# A Nanobody Against a Transketolase C-terminal Domain-Containing Protein

A phenylalanine projects from a helix of this transketolase C-terminal domain-containing protein, with charged residues on one side and a loop bearing two prolines on the other. This was the site addressed by a designed nanobody. Every structure and binding outcome described here was computed rather than measured.

Target sequence: MADNTCHFGLNHFFADNGLMDAETTTLYFPADGEQMKAVVKRIFFDKGLRFIFSIRSPVPYILKDGSSDQLLYGEGYEFIPGKEEVLRRGSAGYVVSYGDMVFRSLDAVERLRKGGLDVGLINKPTLNIVDEETIKLYGSSPFVVVVESIAQKTGLGSRLGSQLLERNLTPKYKCIGAIREGSSGLYEQINAQGLSVDGIIKAVKSVA

Starting nanobody: EVQLVESGGGLVQAGGSLRLSCVASGIYPGISPMAWYRQPPGNERDWVATIYYKKTDYADSVKGRFTVSRDNAKNTLYLQMNSLEPEDTATYYCWDRYYEIWGQGTLVTVSS

Backbone model:
């Protein structure tokens, strides 16, 4: 939970504050505690202003695809600043997420795949840097759905669409994020504002 | 829909042991933060134990007697309860903190 129940939906990372285009500022959103360790280890001595974001509530540790006990961001993982990570490849389209919404997005994507929709998932842990190779991958797919727990109007979804269009990439495009301020716990607000696993599935099906 | 189903409760004599299970429906693609709670008759729910990946923590009243564990392949959370006392009599609930869901509970009665 954010330290108080009244802070959900207040993060505006891509409002007119320059963070989107920062040459000296980098925004990191580790998806779980193991990725957090890898991020801190890699960037500790980097120059510039570095912001690392987490929520107060614990998030699940992500498993490697097909494994019941091997952590995705565990032994052998090396974080690469600015690189977006393909957690699942898919021919139908991609969900793009970061930080605390990665696991919930993965859960949704796995259910969609089990149901026959070959959707992929991208983790974007360096929010304000474009990975040119990976944006071409998902931008060339039939759809992109951005899933985030920060303010939808000023979140990743508010910028990624223009980044795709500037590269002549025209997938069907949808973003879901916080649409109002909340006064309850983080996960209660995620469920109430359509960011649950079912909410993500609904958003994907609406563009699929 | 994710559902949690507890089992393994029953009547046991003081000093005895029980193992509770909590099975999650579906397959989680990760290792979710989970806990056991218990509700003694006529009282509020009390925290018993938490498990989060490799980290466990216990209420003082159960330390050394109860052990929480997890089988990720079966999506099953366990509570091994040893040296049971009548004060352990309660309905025991499994809790998934990330999805904020409870199981239906399983009753443990410890007779003196």
């Amino acid at each position: 939970m954010a330290d108080n129940t009244c802070h959900f939906g207040l993060n505006h990372f891509f409002a007119d504050n320059g963070l989107m285009d920062a040459e000296t500022t980098t925004l990191y959103f580790p998806a779980d505690g193991e990725q957090m360790k890898a991020v801190v280890k890699r960037i500790f001595f980097d120059k510039g202003l570095r912001f690392i974001f987490s929520i107060r509530s614990p998030v699940p540790y992500i498993l490697k695809d097909g494994s019941s006990d091997q952590l995705l961001y565990g032994e052998g993982y090396e974080f690469i600043p600015g690189k977006e990570e393909v957690l699942r490849r898919g021919s139908a389209g991609y969900v793009v997420s970061y930080g605390d919404m990665v696991f919930r997005s993965l859960d949704a994507v796995e259910r969609l795949r089990k149901g026959g929709l070959d959707v992929g998932l991208i983790n974007k842990p360096t929010l304000n840097i474009v990975d040119e190779e990976t944006i071409k991958l998902y931008g060339s797919s039939p759809f992109v759905v951005v899933v985030e727990s920060i303010a939808q109007k000023t979140g990743l979804g508010s910028r990624l669409g223009s980044q795709l269009l500037e590269r002549n990439l025209t997938p069907k495009y949808k973003c879901i994020g916080a649409i109002r301020e909340g006064s309850s716990g983080l996960y209660e607000q995620i469920n109430a504002q359509g960011l649950s696993v079912d909410g993500i599935i609904k958003a994907v099906k609406s563009v699929a | 829909e994710v559902q949690l189903v507890e089992s393994g409760g029953g009547l046991v004599q003081a000093g005895g042991s029980l193992r509770l299970s909590c099975v999650a429906s579906g397959i989680y693609p990760g290792i979710s933060p989970m806990a056991w709670y218990r509700q003694p008759p006529g009282n509020e729910r009390d925290w018993v134990a938490t498990i989060y990946y490799k980290k466990t923590d216990y209420a003082d009243s159960v330390k050394g007697r109860f052990t929480v564990s997890r089988d990720n392949a079966k999506n099953t959370l366990y509570l091994q309860m040893n040296s049971l006392e009548p004060e352990d009599t309660a309905t025991y609930y499994c809790w998934d903190r990330y999805y904020e869901i409870w199981g239906q509970g399983t009753l443990v009665t410890v007779s003196s």

Numbering runs sequentially along each chain and follows no antibody scheme. Each variant carried one swap in the nanobody's binding loops (CDR1, CDR2 or CDR3) and was compared with the reference, the best design up to that point.

## 1. Position 29, CDR1

Aspartate in place of Pro29 was predicted to destabilize the complex. Proline had rested against the target's Phe103, Leu106 and Asp107. Aspartate kept the backbone hydrogen bond to the target's Leu63 and formed a salt bridge with Arg88, but lost the packing and approached the like-charged Glu110. Those costs apparently outweighed the bridge.

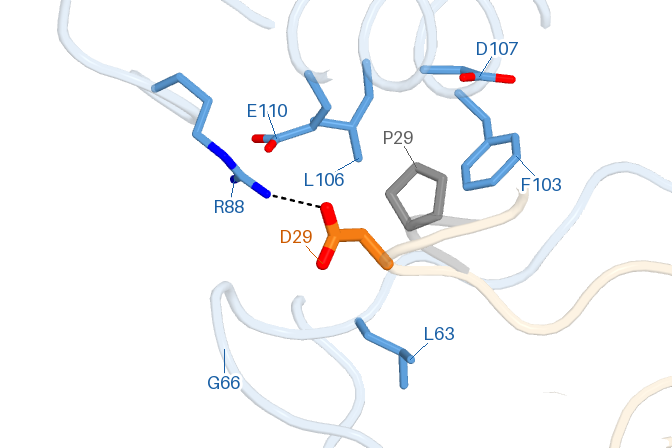
Aspartate in place of Pro29 near Arg88, Phe103 and Glu110, with the old side chain gray, the new one orange and target residues blue. Here and below, any dashes link polar atoms that lie close in one sampled model; the discussion ignores those that don't recur across predictions.

## 2. Position 98, CDR3

Aspartate in place of Tyr98 was computed to be strongly unfavorable. Tyrosine had lain among the target's Val59, Pro60, Phe103, Arg104 and Tyr187, and without it the nanobody could not be placed reliably. A short carboxylate probably cannot fill this largely nonpolar space.

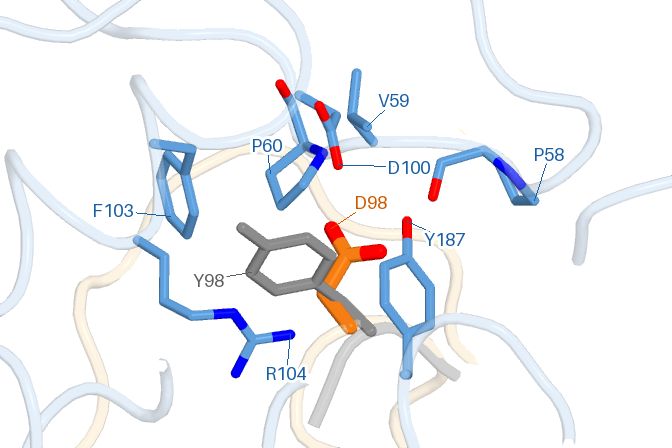
Aspartate in place of Tyr98, overlaid on the earlier pose beside the target's Pro60, Phe103 and Arg104.

## 3. Position 97, CDR3

Lysine in place of Arg97 was expected to hurt. Both touched the target's Pro58, but neighboring Tyr98 lost its contact with the target's Val59 and hydrogen bonds to Asp100 and Arg104. Since the charge was unchanged, arginine's shape may have helped position the loop.

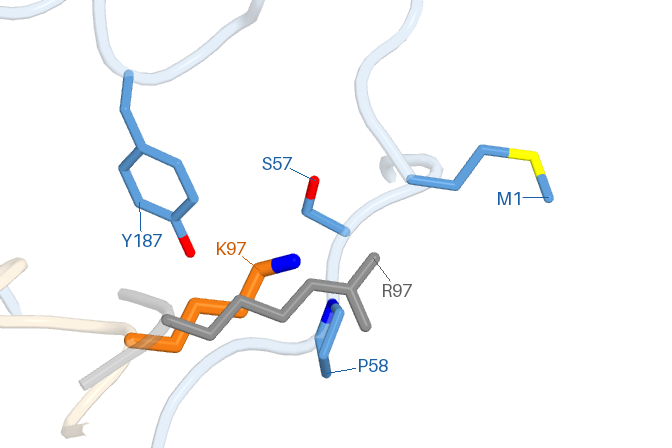
Lysine in place of Arg97, near the target's Pro58.

## 4. Position 53, CDR2

With glutamate in place of Tyr53, the complex was predicted to be less stable. Glutamate still reached the target's Tyr61 and Leu71, but presumably suited them less well than an aromatic ring. The nanobody's Tyr98 also lost hydrogen bonds.

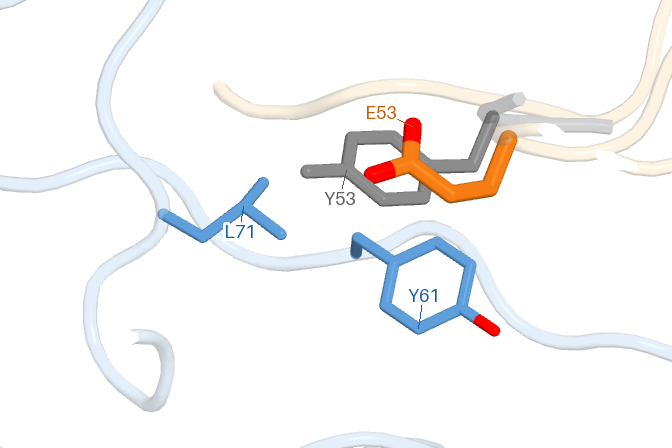
Glutamate in place of Tyr53, beside the target's Tyr61 and Leu71.

## 5. Position 32, CDR1

Methionine in place of Ser32 was predicted to stabilize the complex, and this variant became the reference. Serine had touched only the target's Pro60, whereas the longer, flexible methionine also reached Phe103. The added nonpolar contact apparently outweighed the loss of some hydrogen bonding between the nanobody's Tyr98 and the target's Arg104.

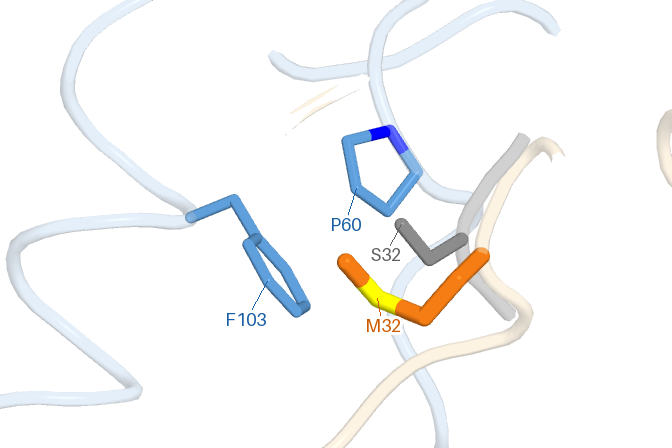
Methionine in place of Ser32, with the target's Pro60 and Phe103.

## 6. Position 30, CDR1

Tryptophan in place of Gly30 was expected to hurt badly. Glycine had only grazed the target, while tryptophan pressed against its Pro60, Phe103, Leu106 and Asp107. However, the nanobody's Pro33 lost contact with Pro60, suggesting that the rigid, bulky ring disturbed the loop's fit.

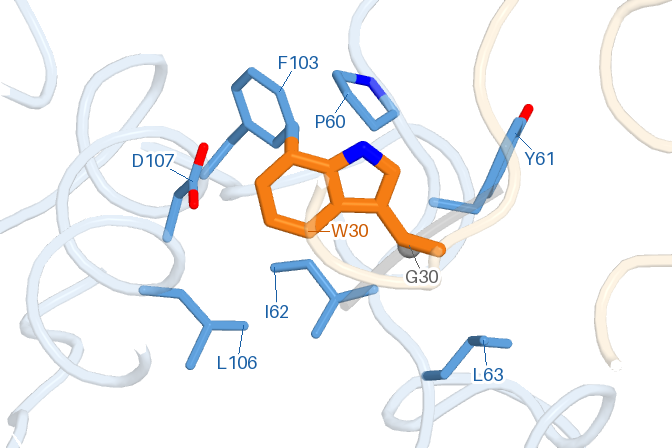
Tryptophan in place of Gly30, among the target's Pro60, Phe103, Leu106 and Asp107.

## 7. Position 98, CDR3

Phenylalanine in place of Tyr98 was computed to be favorable and joined Met32 in the reference. The ring stayed against the target's Val59, Pro60, Phe103 and Arg104 and regained contact with Tyr187, while its backbone hydrogen-bonded to Arg104. Together with the aspartate result, this suggested that the site needed the ring and could spare the hydroxyl.

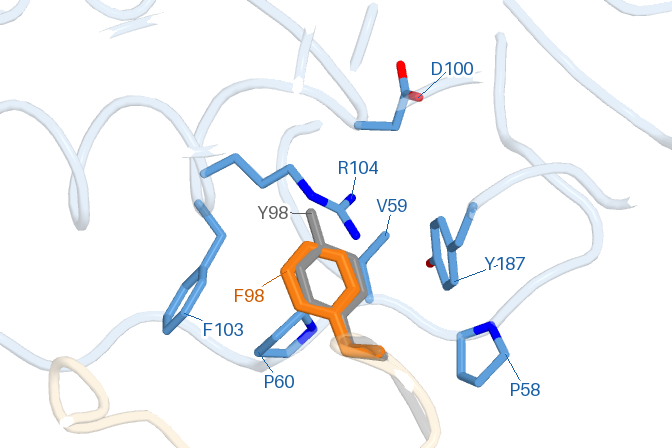
Phenylalanine in place of Tyr98, with the target's Val59, Pro60, Phe103, Arg104 and Tyr187.

## 8. Position 53, CDR2

Valine in place of Tyr53 was predicted to destabilize the complex severely. It kept contact with the target's Tyr61 but fell short of Leu71. Nonpolar character alone was apparently insufficient without tyrosine's reach and flat face.

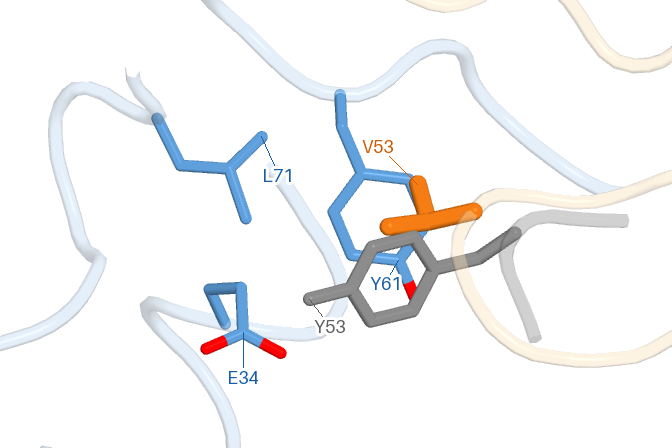
Valine in place of Tyr53, near the target's Tyr61 and Leu71.

## 9. Position 33, CDR1

Methionine in place of Pro33 was computed to be highly unfavorable. Proline had nestled against the target's Pro58 and Pro60, but methionine merely brushed Pro58. The nanobody's Tyr28, which in the reference hydrogen-bonded to the target's Arg88, lost that bond, and both Tyr28 and Met32 left Phe103. Proline's rigidity may have organized the whole loop.

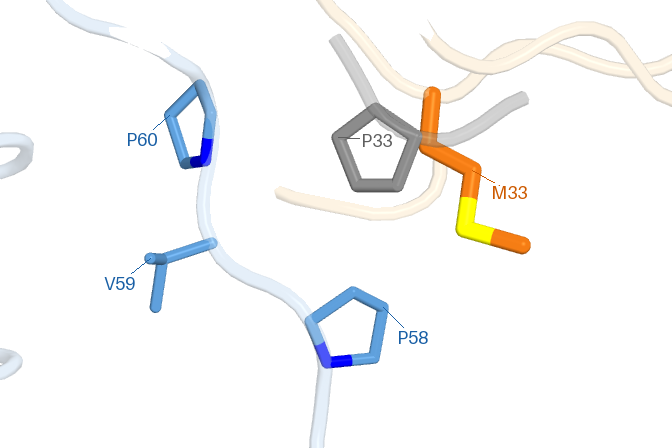
Methionine in place of Pro33, near the target's Pro58 and Pro60.

## 10. Position 31, CDR1

Glutamate in place of Ile31 left predicted stability about the same, so the reference stood. Contact with the target's Leu63 and Leu71 disappeared, but the packing and backbone hydrogen bond with Tyr61 survived. New contacts from the nanobody's Asn72 to the target's Leu63 and Ser68 may have compensated.

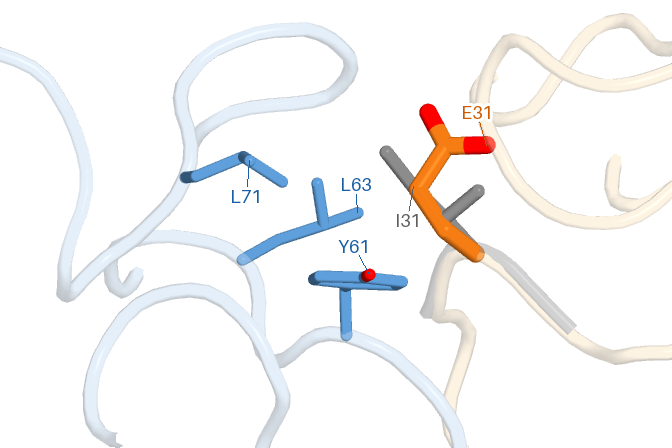
Glutamate in place of Ile31, with the target's Tyr61, Leu63 and Leu71.

## 11. Position 99, CDR3

Isoleucine in place of Tyr99 was expected to hurt. Tyrosine had lain against the target's Phe103 and Val197 and hydrogen-bonded to Asp107. Isoleucine, shorter and lacking a hydroxyl, made no lasting contact. CDR1 also rearranged, with Pro29 gaining contacts as Tyr28 lost them.

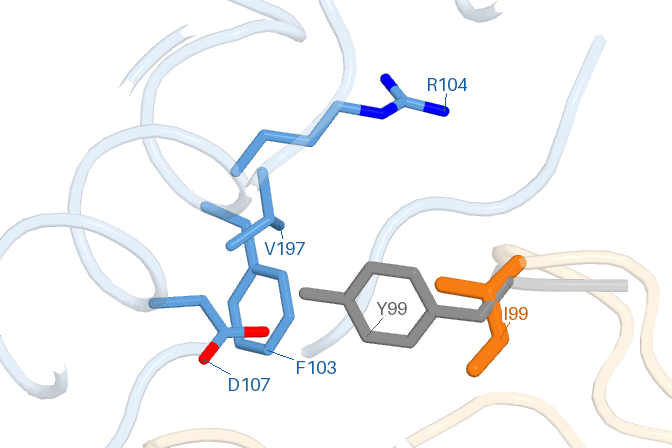
Isoleucine in place of Tyr99, near the target's Phe103, Asp107 and Val197.

## 12. Position 100, CDR3

Lysine in place of Glu100 was computed to be roughly neutral and was not kept. Both leaned on the target's Tyr187, so the sign of the charge seemed unimportant. Again the nanobody's Pro29 took over contacts from Tyr28, showing that this exchange need not carry a predicted penalty.

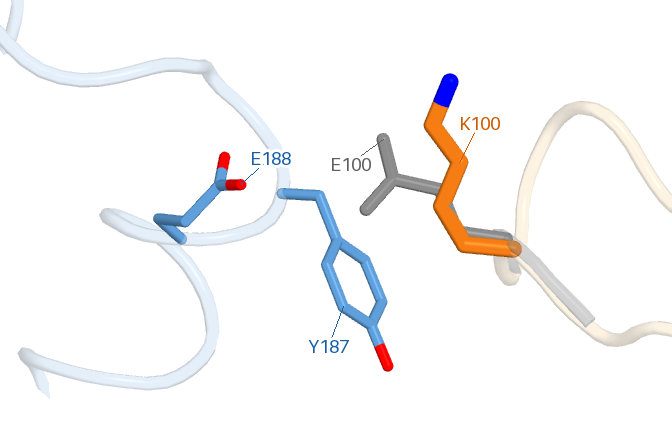
Lysine in place of Glu100, beside the target's Tyr187 and Glu188.

## 13. Position 52, CDR2

Arginine in place of Tyr52 was expected neither to help nor to hurt, and tyrosine stayed. The ring had covered the target's Pro58, Val59 and Tyr61, with a hydrogen bond to the Val59 backbone. Arginine made no consistent contact. The contacts did not explain why so much could be spared.

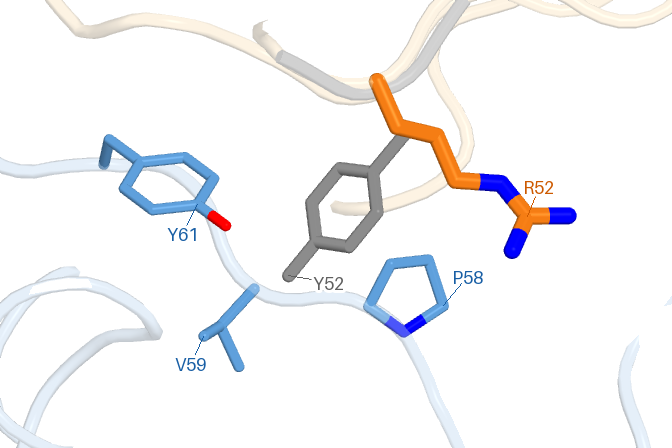
Arginine in place of Tyr52, near the target's Pro58, Val59 and Tyr61.

## 14. Position 29, CDR1

Isoleucine in place of Pro29 was predicted to destabilize the complex greatly. By now proline only skimmed the target's Leu63 and Phe103, and isoleucine found no stable contact. The nanobody's Tyr28 shifted from the target's Arg88, Phe103 and Leu106 toward Leu63 and Ser68. As aspartate was also unfavorable here, proline probably served to shape the loop.

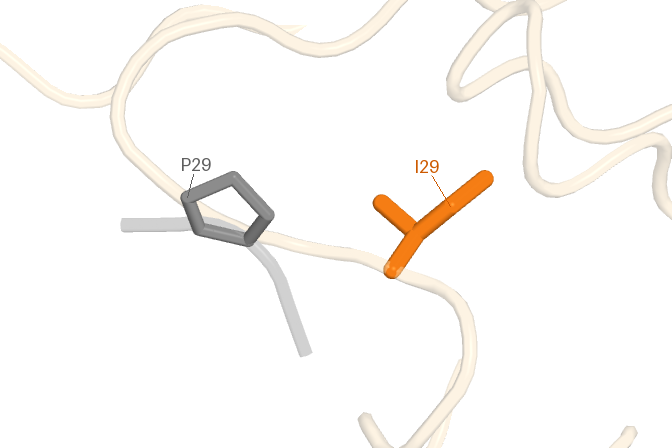
Isoleucine in place of Pro29, with the old nanobody overlaid on the new pose and no target residue close enough to draw.

## 15. Position 30, CDR1

Lysine in place of Gly30 made little difference to predicted stability and was not adopted. Unlike glycine, it lay firmly against the target's Pro60 and Phe103 and formed a salt bridge with Asp107. The nanobody's Met32 lost Pro60 and Phe103, however, so gains and losses may have canceled. Flexibility might explain why lysine was tolerated where tryptophan was not.

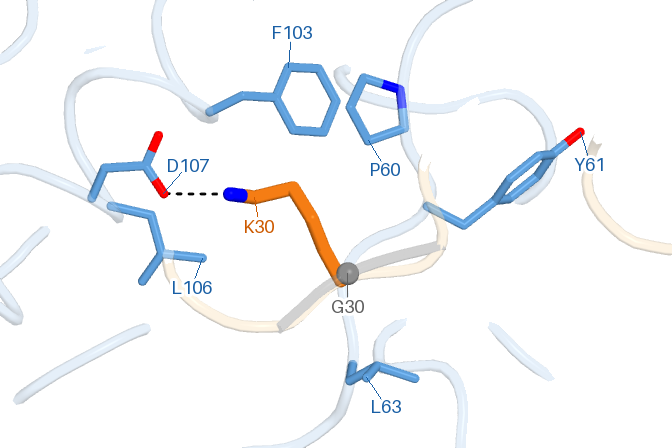
Lysine in place of Gly30, with the target's Pro60, Phe103 and Asp107.

## 16. Position 52, CDR2

For asparagine in place of Tyr52, the computed outcome was essentially unchanged, as was the reference. Asparagine only faintly touched the target's Pro58, Val59 and Tyr61 and lacked tyrosine's hydrogen bond. Like arginine, it suggested that this ring contributed less than its contacts implied.

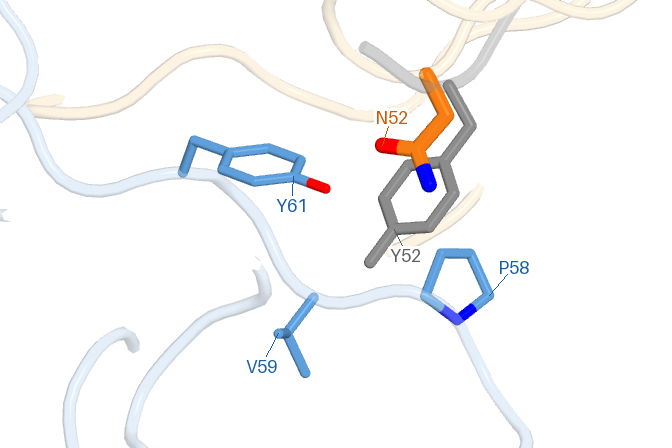
Asparagine in place of Tyr52, near the target's Pro58, Val59 and Tyr61.

## 17. Position 53, CDR2

Aspartate in place of Tyr53 was computed to be unfavorable. It retained the target's Tyr61, lost Leu71 and brought a negative charge close to Glu34. Glutamate, valine and aspartate all lacked the ring, the likeliest shared cause of their penalties, though the contacts did not explain why valine fared worst.

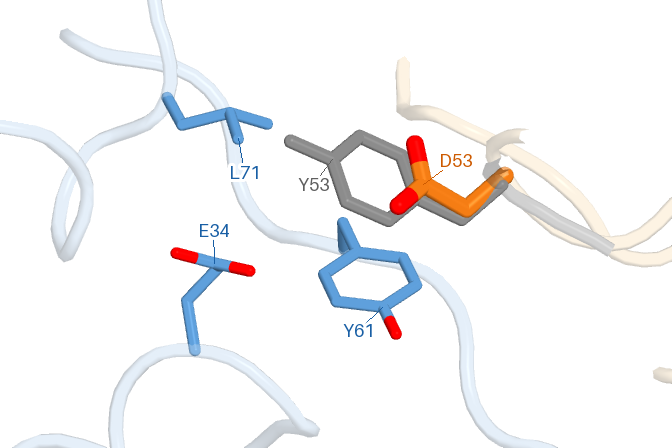
Aspartate in place of Tyr53, with the target's Glu34, Tyr61 and Leu71.

## 18. Position 100, CDR3

Threonine in place of Glu100 had no clear predicted effect and was not carried forward. It touched the target's Tyr187 just as glutamate and lysine had, suggesting that this contact demanded neither length nor charge.

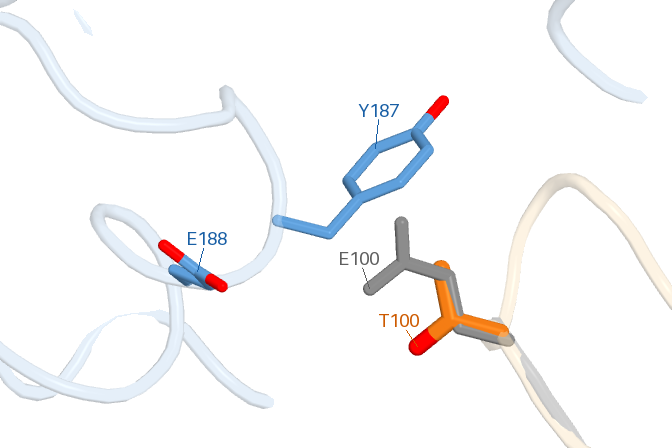
Threonine in place of Glu100, beside the target's Tyr187 and Glu188.

## What the target wants

The best design combined methionine in place of Ser32 with phenylalanine in place of Tyr98. Its interface was modelled with confidence, and its complex was predicted to be far more stable than the starting one.

Final nanobody: EVQLVESGGGLVQAGGSLRLSCVASGIYPGIMPMAWYRQPPGNERDWVATIYYKKTDYADSVKGRFTVSRDNAKNTLYLQMNSLEPEDTATYYCWDRFYEIWGQGTLVTVSS

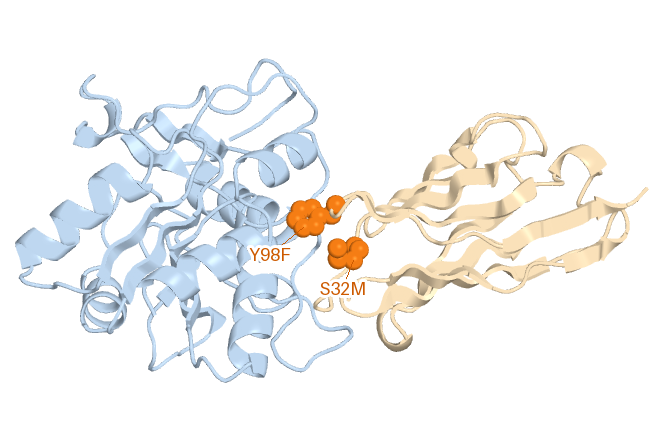
The final complex, with the target pale blue, the nanobody pale orange and the changed side chains as orange spheres.

The predictions favored nonpolar coverage of the target's Pro60 and Phe103, supplied by a flexible methionine at nanobody position 32 and an aromatic ring at 98, preferably phenylalanine. They favored tyrosine at 99, which met the target's Phe103 and Asp107, and at 53, which spanned its Tyr61 and Leu71. The nanobody's Pro29, Pro33 and Arg97 were best retained, probably for loop shape. Its Tyr28 lay along the target's helix but was never tested.

Nanobody positions 31, 52 and 100 tolerated the polar or charged swaps tried, without predicted gain. The predictions argued against acidic residues at 29, 53 and 98, valine at 53, isoleucine at 99 and a bulky ring at 30. Neither new salt bridge improved predicted binding, and added contacts did not help when the nanobody's Met32 or Pro33 lost its hold on the target's Pro60.